Step by step: a minibinder against an NTR domain-containing protein

The target is an NTR domain-containing protein from Putridiphycobacter roseus, and the binder is a 67-residue minibinder.

Target sequence: MPMKNVFKSILFVYLLFATSSIYACSCRDRQMKIDSAMFSKSSNEIFLGKVLKIEKEIIKKGYKRKHLRTMRVYTLEVKTNYSLSSEKSVVKIYTSTGNCGINYELGETYLISASNTISKKIGRMSSYCRRNVLERDAYEEISLLNKLVKNNS

Starting binder sequence: MPRYLPDEEFDRLFAEVLRAVRAAKAALDASSLSEEEKDDVKEDIYFAAYDLNPQYYVDDAIKKALQ

Here is the predicted structure of the unmutated complex.
């Protein structure tokens, strides 16, 4: 049964975490401020974004598209593009509706660290374990990022 | 409410998650599934690991393991 080992491995991952204290989201460190090392990582998509819209979506994914995932979706105006992989002026950020999800407020501007997922349907995600901070609380980071982008031009 | 783990505890946990992801990937590679079906199962493995332990700087390691 060629699928038996795949199912055993997936089941093992779920059982490992179901029997531990990791039901809640576990982060390595408190939100670390964005620095030059984080900026240089190609997987960190950093930008200033103003929240235009907040929605919930139900997304079919996974094997034979039989798995449903409810996600919170933010539509944001890109105020400043530091390291997004897109040139679009509007982007979507997906997040979990559970404990690891990030909460943005409509109309606010955040310095955001996001990552593309391997899912073509979900695209970019952020989480509580990534740096997400109101613009007004991020001026030192914004100053650094402006210098880093300028030096790369 | 998210928890912040000491680095040693986090590293032990992440090593276990990554080992499970790699084992699932190896089994997937040995399967007779089509490439499209394999991509869908990779999505399941990715989000299972992500939902249990969504780390802002470990996402790359999970993606690399599933390549």
């Amino acid at each position: 049964m060629p699928m038996k080992n795949v199912f055993k491995s997936i089941l093992f991952v779920y059982l490992l975490f179901a029997t531990s204290s990791i039901y809640a989201c576990s982060c390595r460190d408190r939100q670390m401020k964005i620095d030059s090392a984080m900026f240089s990582k190609s997987s960190n998509e950093i930008f200033l974004g103003k929240v235009l819209k907040i929605e919930k979506e139900i997304i079919k994914k996974g094997y034979k598209r039989k798995h449903l995932r409810t996600m919170r979706v933010y539509t944001l105006e890109v105020k400043t593009n530091y390291s997004l992989s897109s040139e679009k002026s509007v982007v979507k950020i997906y997040t979990s509706t559970g404990n690891c999800g990030i909460n943005y407020e409509l109309g606010e501007t955040y310095l955001i660290s996001a990552s593309n997922t391997i899912s073509k349907k979900i695209g970019r995600m952020s989480s509580y374990c990534r740096r997400n901070v109101l613009e007004r609380d991020a001026y030192e980071e914004i100053s650094l990022l402006n210098k880093l982008v300028k030096n790369n031009s | 409410m998210p928890r912040y783990l000491p680095d040693e505890e986090f590293d032990r946990l992440f090593a276990e998650v990554l080992r499970a992801v790699r084992a699932a990937k190896a089994a997937l590679d040995a399967s007779s599934l089509s490439e499209e079906e394999k991509d869908d199962v990779k999505e399941d493995i990715y989000f299972a690991a992500y939902d249990l332990n969504p780390q802002y700087y470990v996402d790359d390691a999970i993606k690399k393991a599933l390549q």

Every structure and binding outcome described here was computed by a prediction model, not measured in a laboratory.

1. Once Tyr56Ser was made, the interaction with the target was predicted to be strengthened, and the mutation was carried into the reference. Position 56 lies in the loop before the binder's third helix. Tyr56 had packed against the target's Met38 and Arg130, while Ser56 made only light contact with Asn44 and Arg130. Nearby, the binder's Gln55 gained packing on Cys27, and its Asp60 formed a salt bridge with Lys41. Some contacts of the first strand and helix with Cys27 and Asp29 were lost. Perhaps the smaller side chain let the loop settle better, but the mixed contacts do not settle the matter.

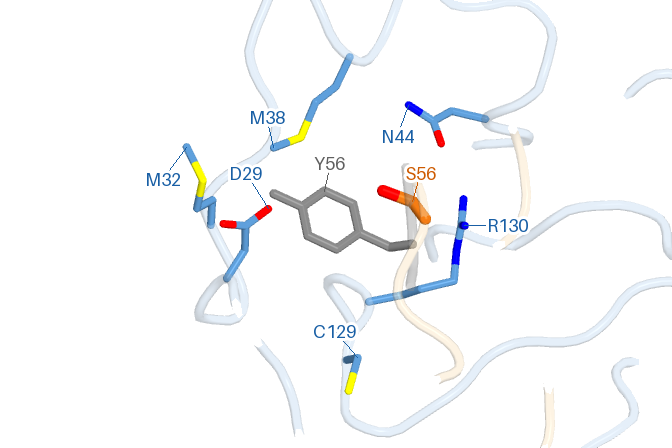
Tyr56Ser beside the target's Met38, Asn44 and Arg130, with the old side chain in gray, the new one in orange and the target's residues in blue. Throughout, dashed lines are the polar contacts of just the one model drawn; only those that persist from model to model count as bonds in the text.

2. Introduce Asn53Tyr and what you got was a predicted decline in binding, so the reference stayed as it was. Position 53 is in the loop after the second helix, where the Asn53 side chain hydrogen-bonded to the backbone of the target's Ser26. Tyr53 instead packed on Phe17 and Ser20 and hydrogen-bonded to Ser20. Elsewhere, the binder's Asp44 lost its salt bridge with Lys61, and Glu43 lost a hydrogen bond to the backbone of Gly62. The likely reason is that the new aromatic contacts did not make up for those polar ones.

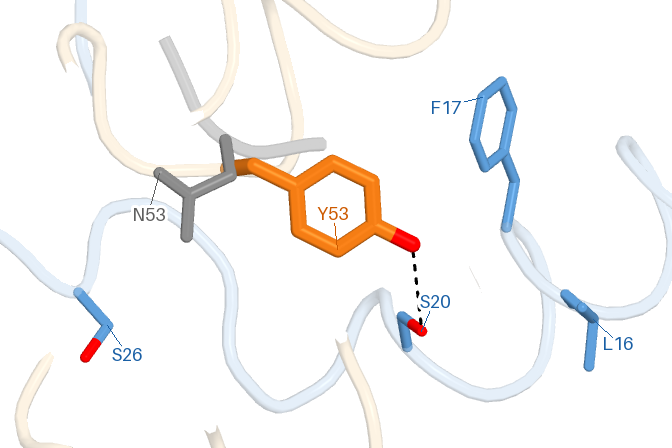
Asn53Tyr beside the target's Phe17, Ser20 and Ser26.

3. For binding to the target, Val17Glu + Glu37Asp + Ala48Leu + Leu52Gln was predicted to be very harmful, and the reference was kept. Val17, in the first helix, and Leu52, at the end of the second, had both packed on the target's Phe17. Ala48 had rested on Tyr14 and Glu37 on Tyr63. With all four mutations, the model gave no binding pose it could trust, so there are no new contacts to read. Placing a charge at 17 and a polar amide at 52, both facing an aromatic ring, probably hurt, but the four effects cannot be separated.

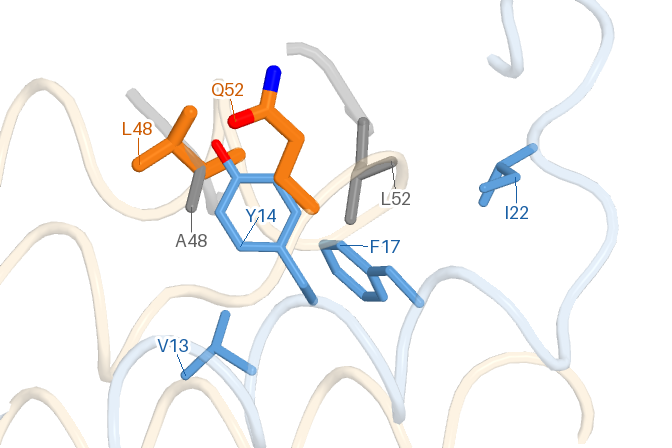
Leu52Gln and Ala48Leu near the target's Tyr14 and Phe17, with the variant laid onto the earlier design's pose.

4. Once Ser31Asn was made, the interaction with the target was predicted to be preserved, about as strong as in the reference, which was left unchanged. Position 31 is in the loop between the first two helices. Ser31 had no lasting contact with the target, and Asn31 only grazed Met1, Pro2 and Met3. The backbone of the binder's Pro54 also gained a hydrogen bond to Ser127. One polar residue replaced another at the edge of the interface, which probably explains the small effect.

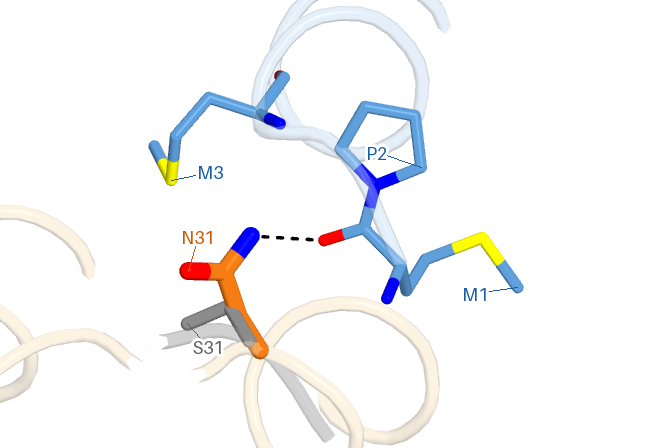
Ser31Asn near the target's Met1, Pro2 and Met3.

5. Introduce Asp39Asn + Asp59Trp and what you got was a steep predicted decline in binding, so neither mutation was kept. Asp39, in the second helix, had only a light contact with the target's Lys120. Asp59, in the third helix, had hydrogen-bonded to Ser115. No trustworthy pose emerged for the pair. Tryptophan is far bulkier than aspartate and carries no charge, so it probably could not fill the same role at 59, though the share due to Asp39Asn is unknown.

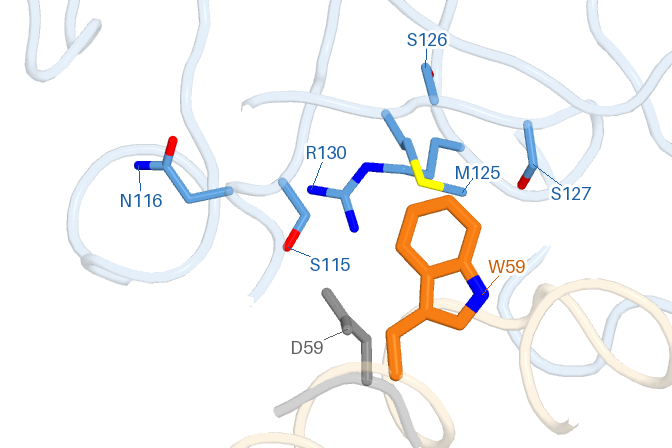
Asp59Trp near the target's Ser115, Asn116 and Arg130.

6. For binding to the target, Met1Gly was predicted to be beneficial, and it joined the reference. At the binder's first residue, Met1 had lightly touched the target's Tyr128, and Gly1 lightly touched Asn99. The larger changes came next door: Leu5 now formed backbone hydrogen bonds with both Cys27 and Asp29, and Tyr4 packed on Asp29. In exchange, Val17, Ile45 and Ala48 lost packing on Phe17, Ile10 and Tyr14. Removing a bulky end residue may have given the first strand more freedom to pair with the target.

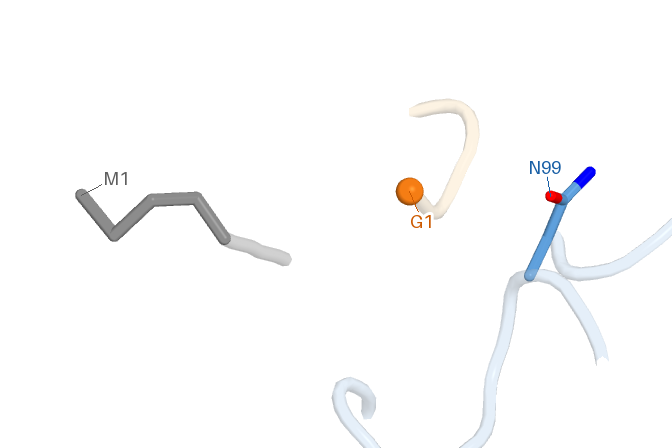
Met1Gly near the target's Asn99, with the old binder laid onto the new pose.

7. Once Gly1Thr + Ala24Met + Ala30Leu + Asp40Gln was made, the interaction with the target was predicted to be undermined, and the reference did not change. Thr1 lost the faint contact of Gly1 with Asn99. In the first helix, Met24 gained packing on Val13, while Leu30, like Ala30, had no steady contact. In the second helix, Gln40 kept Asp40's packing on Gly62 and Tyr63, and its side chain added a hydrogen bond to the backbone of Lys64. On balance the local contacts grew, so they do not explain the result.

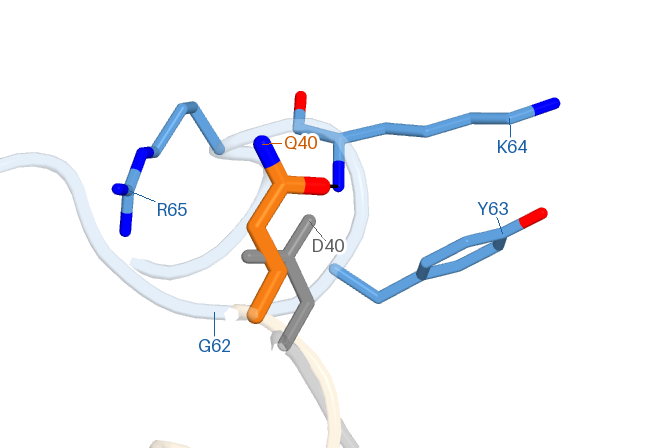
Asp40Gln beside the target's Gly62, Tyr63 and Lys64.

8. Introduce Tyr4Leu + Asn53Leu and what you got was a predicted improvement in binding, and both mutations were carried forward. In the first strand, Tyr4 had packed on the target's Cys27 and Asp29, whereas Leu4 kept only Asp29. In the loop at 53, Asn53 had just brushed Ser26, and Leu53 packed on it. The binder's Pro2, Arg3 and Leu33 gained packing on Cys100, Ser26 and Tyr63, while Asp7 and Tyr57 lost contacts with Arg28. The nonpolar leucine at 53 may have helped the loop pack, but the two mutations were not tested apart.

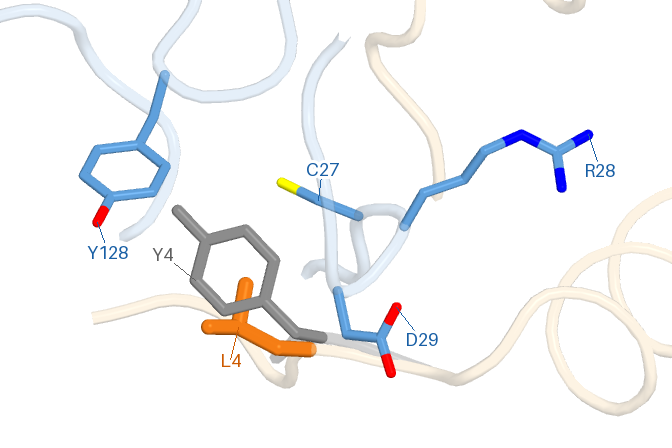
Tyr4Leu near the target's Cys27 and Asp29.

9. For binding to the target, Phe10Lys + Glu43Gln was predicted to be very harmful, so the reference stood. Phe10, in the first helix, had packed on the target's Cys27 and Arg28. Lys10 packed on Ser26 instead, and its side chain hydrogen-bonded to the backbone of Cys27. In the second helix, Glu43 had hydrogen-bonded to Ser119 and the backbone of Gly62, and Gln43 kept only packing, on Ile118 and Ser119. The first strand also lost a backbone hydrogen bond with Cys25. A positive lysine close to Arg28 was probably unwelcome, though Glu43Gln may share the blame.

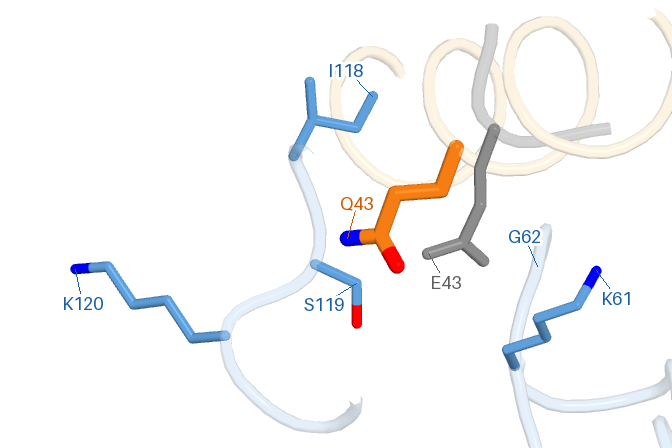
Glu43Gln beside the target's Gly62, Ile118 and Ser119.

10. Once Ser31Arg was made, the interaction with the target was predicted to be preserved, roughly level with the reference, which was retained. In the loop between the first two helices, Ser31 had lightly touched the target's Asn5, and Arg31 lightly touched Phe7. The binder's Leu33 lost its packing on Tyr63. As with asparagine here, even a long, charged side chain found little to engage, which suggests that this position matters little.

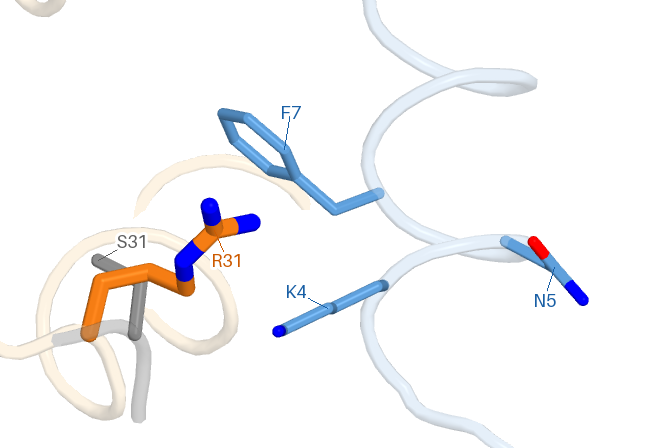
Ser31Arg near the target's Asn5 and Phe7.

11. Introduce Ala49Trp + Asp51Trp and what you got was a severe predicted decline in binding, so both were dropped. Both positions are in the second helix. Ala49 had no steady contact, while Trp49 packed on the target's Val13, Tyr14 and Phe17. Asp51 had formed a salt bridge with Arg69, and Trp51 packed on Arg69, Met71, Ser96 and Met125. The binder's Asp44 also lost its salt bridge with Lys61. The added aromatic packing probably did not repay the lost charge pairing, though the pair leaves each mutation's share open.

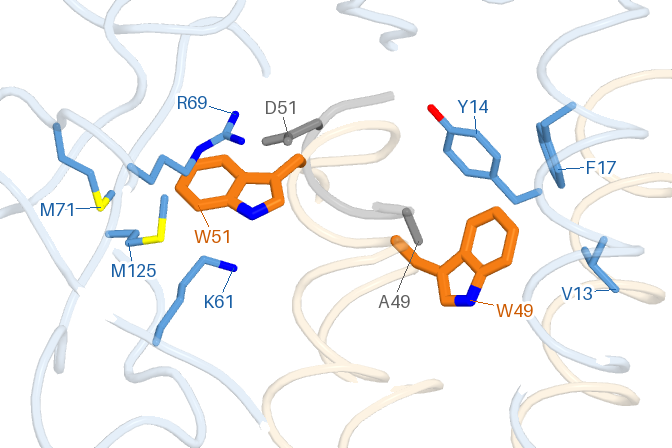
Asp51Trp and Ala49Trp among the target's Tyr14, Phe17, Arg69 and Met125.

12. For binding to the target, Leu52Phe was predicted to be very harmful, and the reference kept its leucine. At this end of the second helix, Leu52 had shared a backbone hydrogen bond with the target's Ser26. With Phe52, the model offered no pose it could trust. The swap kept the side chain nonpolar and made it larger and aromatic, but the contacts do not show why that should cost so much.

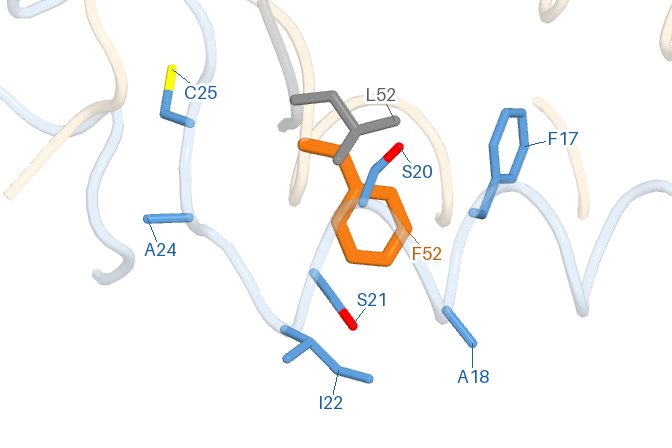
Leu52Phe near the target's Phe17, Ser20 and Ala24.

13. Once Phe14Lys + Tyr50Arg + Leu52Phe + Lys63Arg was made, the interaction with the target was predicted to be strengthened, and all four mutations entered the reference. Position 14, in the first helix, had no steady contact before or after. In the second helix, Tyr50 had packed on the target's Met125. Arg50 kept that packing, and its side chain hydrogen-bonded to Ser115 and to the backbones of Ser115, Asn116 and Met125, despite the like charge of nearby Arg130. Phe52 packed on Ser20 and Ala24 and kept the backbone hydrogen bond with Ser26. In the third helix, Arg63 preserved the contacts of Lys63 with Asn116 and Ile118. Arginine's long, polar side chain may explain part of the gain, but the group was not taken apart. Phenylalanine at 52, so costly alone, was evidently tolerable in this company.

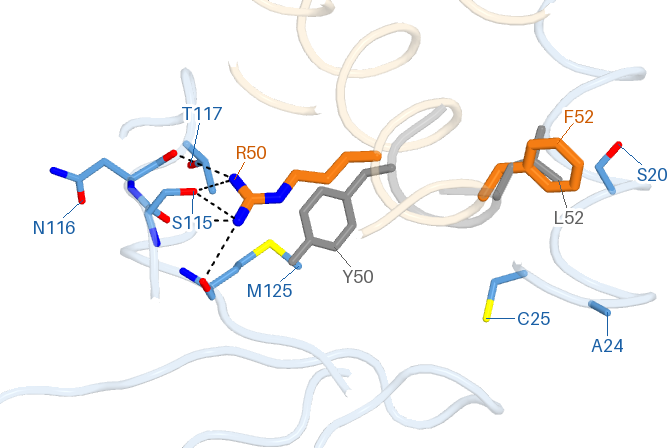
Leu52Phe and Tyr50Arg beside the target's Ser20, Ala24, Ser115, Asn116 and Met125.

14. Introduce Pro54Asn and what you got was a predicted decline in binding, so the reference kept its proline. In the loop after the second helix, Pro54 had packed on the target's Cys100, Ser127 and Cys129, and its backbone hydrogen-bonded to Ser127. Asn54 kept the backbone bond but packed only on Ser127. Elsewhere, the binder's Leu5 and Phe47 lost packing on Ser26 and Arg69. Polar asparagine was probably a poorer partner than proline for the two cysteines.

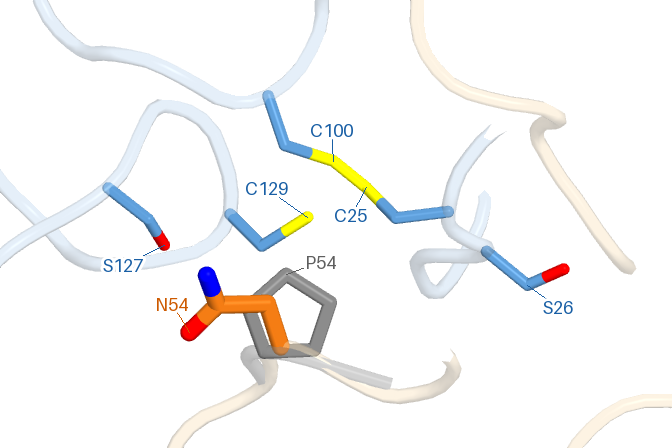
Pro54Asn beside the target's Cys100, Ser127 and Cys129.

15. For binding to the target, Leu33Pro + Asp44Glu was predicted to be very harmful, and the reference was unchanged. Leu33, in the loop before the second helix, had packed on the target's Tyr63. Asp44, within that helix, had formed a salt bridge with Lys61, packed on Gly62 and used its side chain to hydrogen-bond to the backbone of Tyr63. The pair gave no dependable pose. Glutamate keeps the charge but is longer, so it may not have fitted the same close set of contacts. Leu33Pro could equally be responsible.

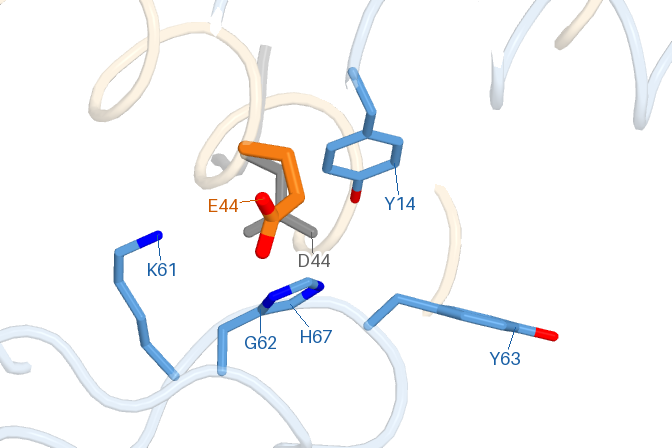
Asp44Glu near the target's Lys61, Gly62 and Tyr63, with the variant laid onto the earlier design's pose.

16. Once Glu37Arg was made, the interaction with the target was predicted to be preserved, about equal to the reference, and the mutation was not adopted. Near the start of the second helix, Glu37 had packed on the target's Tyr63. Arg37 kept that contact and added Lys64, while the binder's Val41 and Phe52 lost packing on Tyr63 and Ser20. The retained contact with Tyr63 may explain why reversing the charge changed so little.

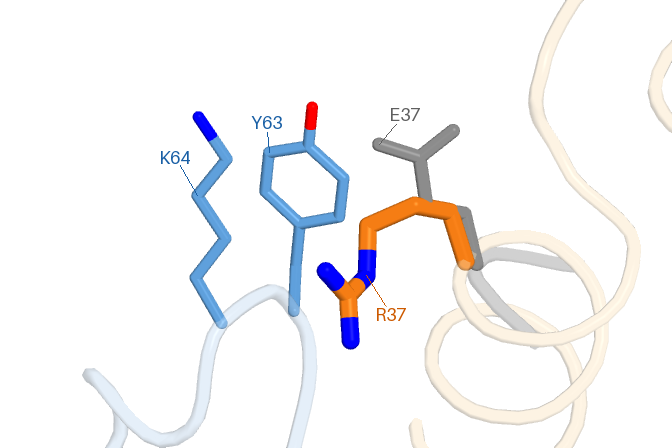
Glu37Arg beside the target's Tyr63 and Lys64.

The best design overall was the one reached at step 13, predicted to bind far better than the start. It carries Met1Gly, Tyr4Leu, Phe14Lys, Tyr50Arg, Leu52Phe, Asn53Leu, Tyr56Ser and Lys63Arg.

Final binder sequence: GPRLLPDEEFDRLKAEVLRAVRAAKAALDASSLSEEEKDDVKEDIYFAARDFLPQSYVDDAIRKALQ

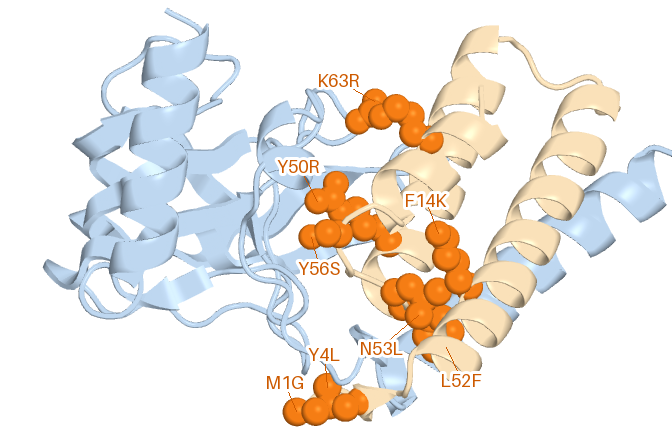
The whole final complex, with the target in pale blue, the binder in pale orange and the side chains that differ from the start as orange spheres.

What this target wants from a binder

The predictions favor a first strand that pairs by backbone with the target's Cys25, Cys27 and Asp29, with a small residue at position 1 and leucine accepted at 4. Beside it, position 10 appears to want an aromatic side chain against Cys27 and Arg28, not a positive one, though lysine was tried only alongside another mutation.

The second helix carries much of the rest. Acids at 44 and 51 pair with Lys61 and Arg69, and changes there came with heavy predicted losses, always in company. Phe47, never mutated, packs broadly between them. Arginine at 50 reaches several polar groups. Position 52 depends on its surroundings: phenylalanine failed alone but was accepted within a group.

In the loop that follows, the predictions favor proline at 54 and serine at 56, and leucine over tyrosine at 53, although leucine arrived with a partner. Aspartate at 59 suits Ser115 and Arg130. Positions 31 and 37 tolerate change and offer little to gain.

What to avoid, then, is giving up acids that face the target's basic residues, or adding bulk for its own sake: tryptophan at 49 and 51 made more contacts and still came with a much worse prediction.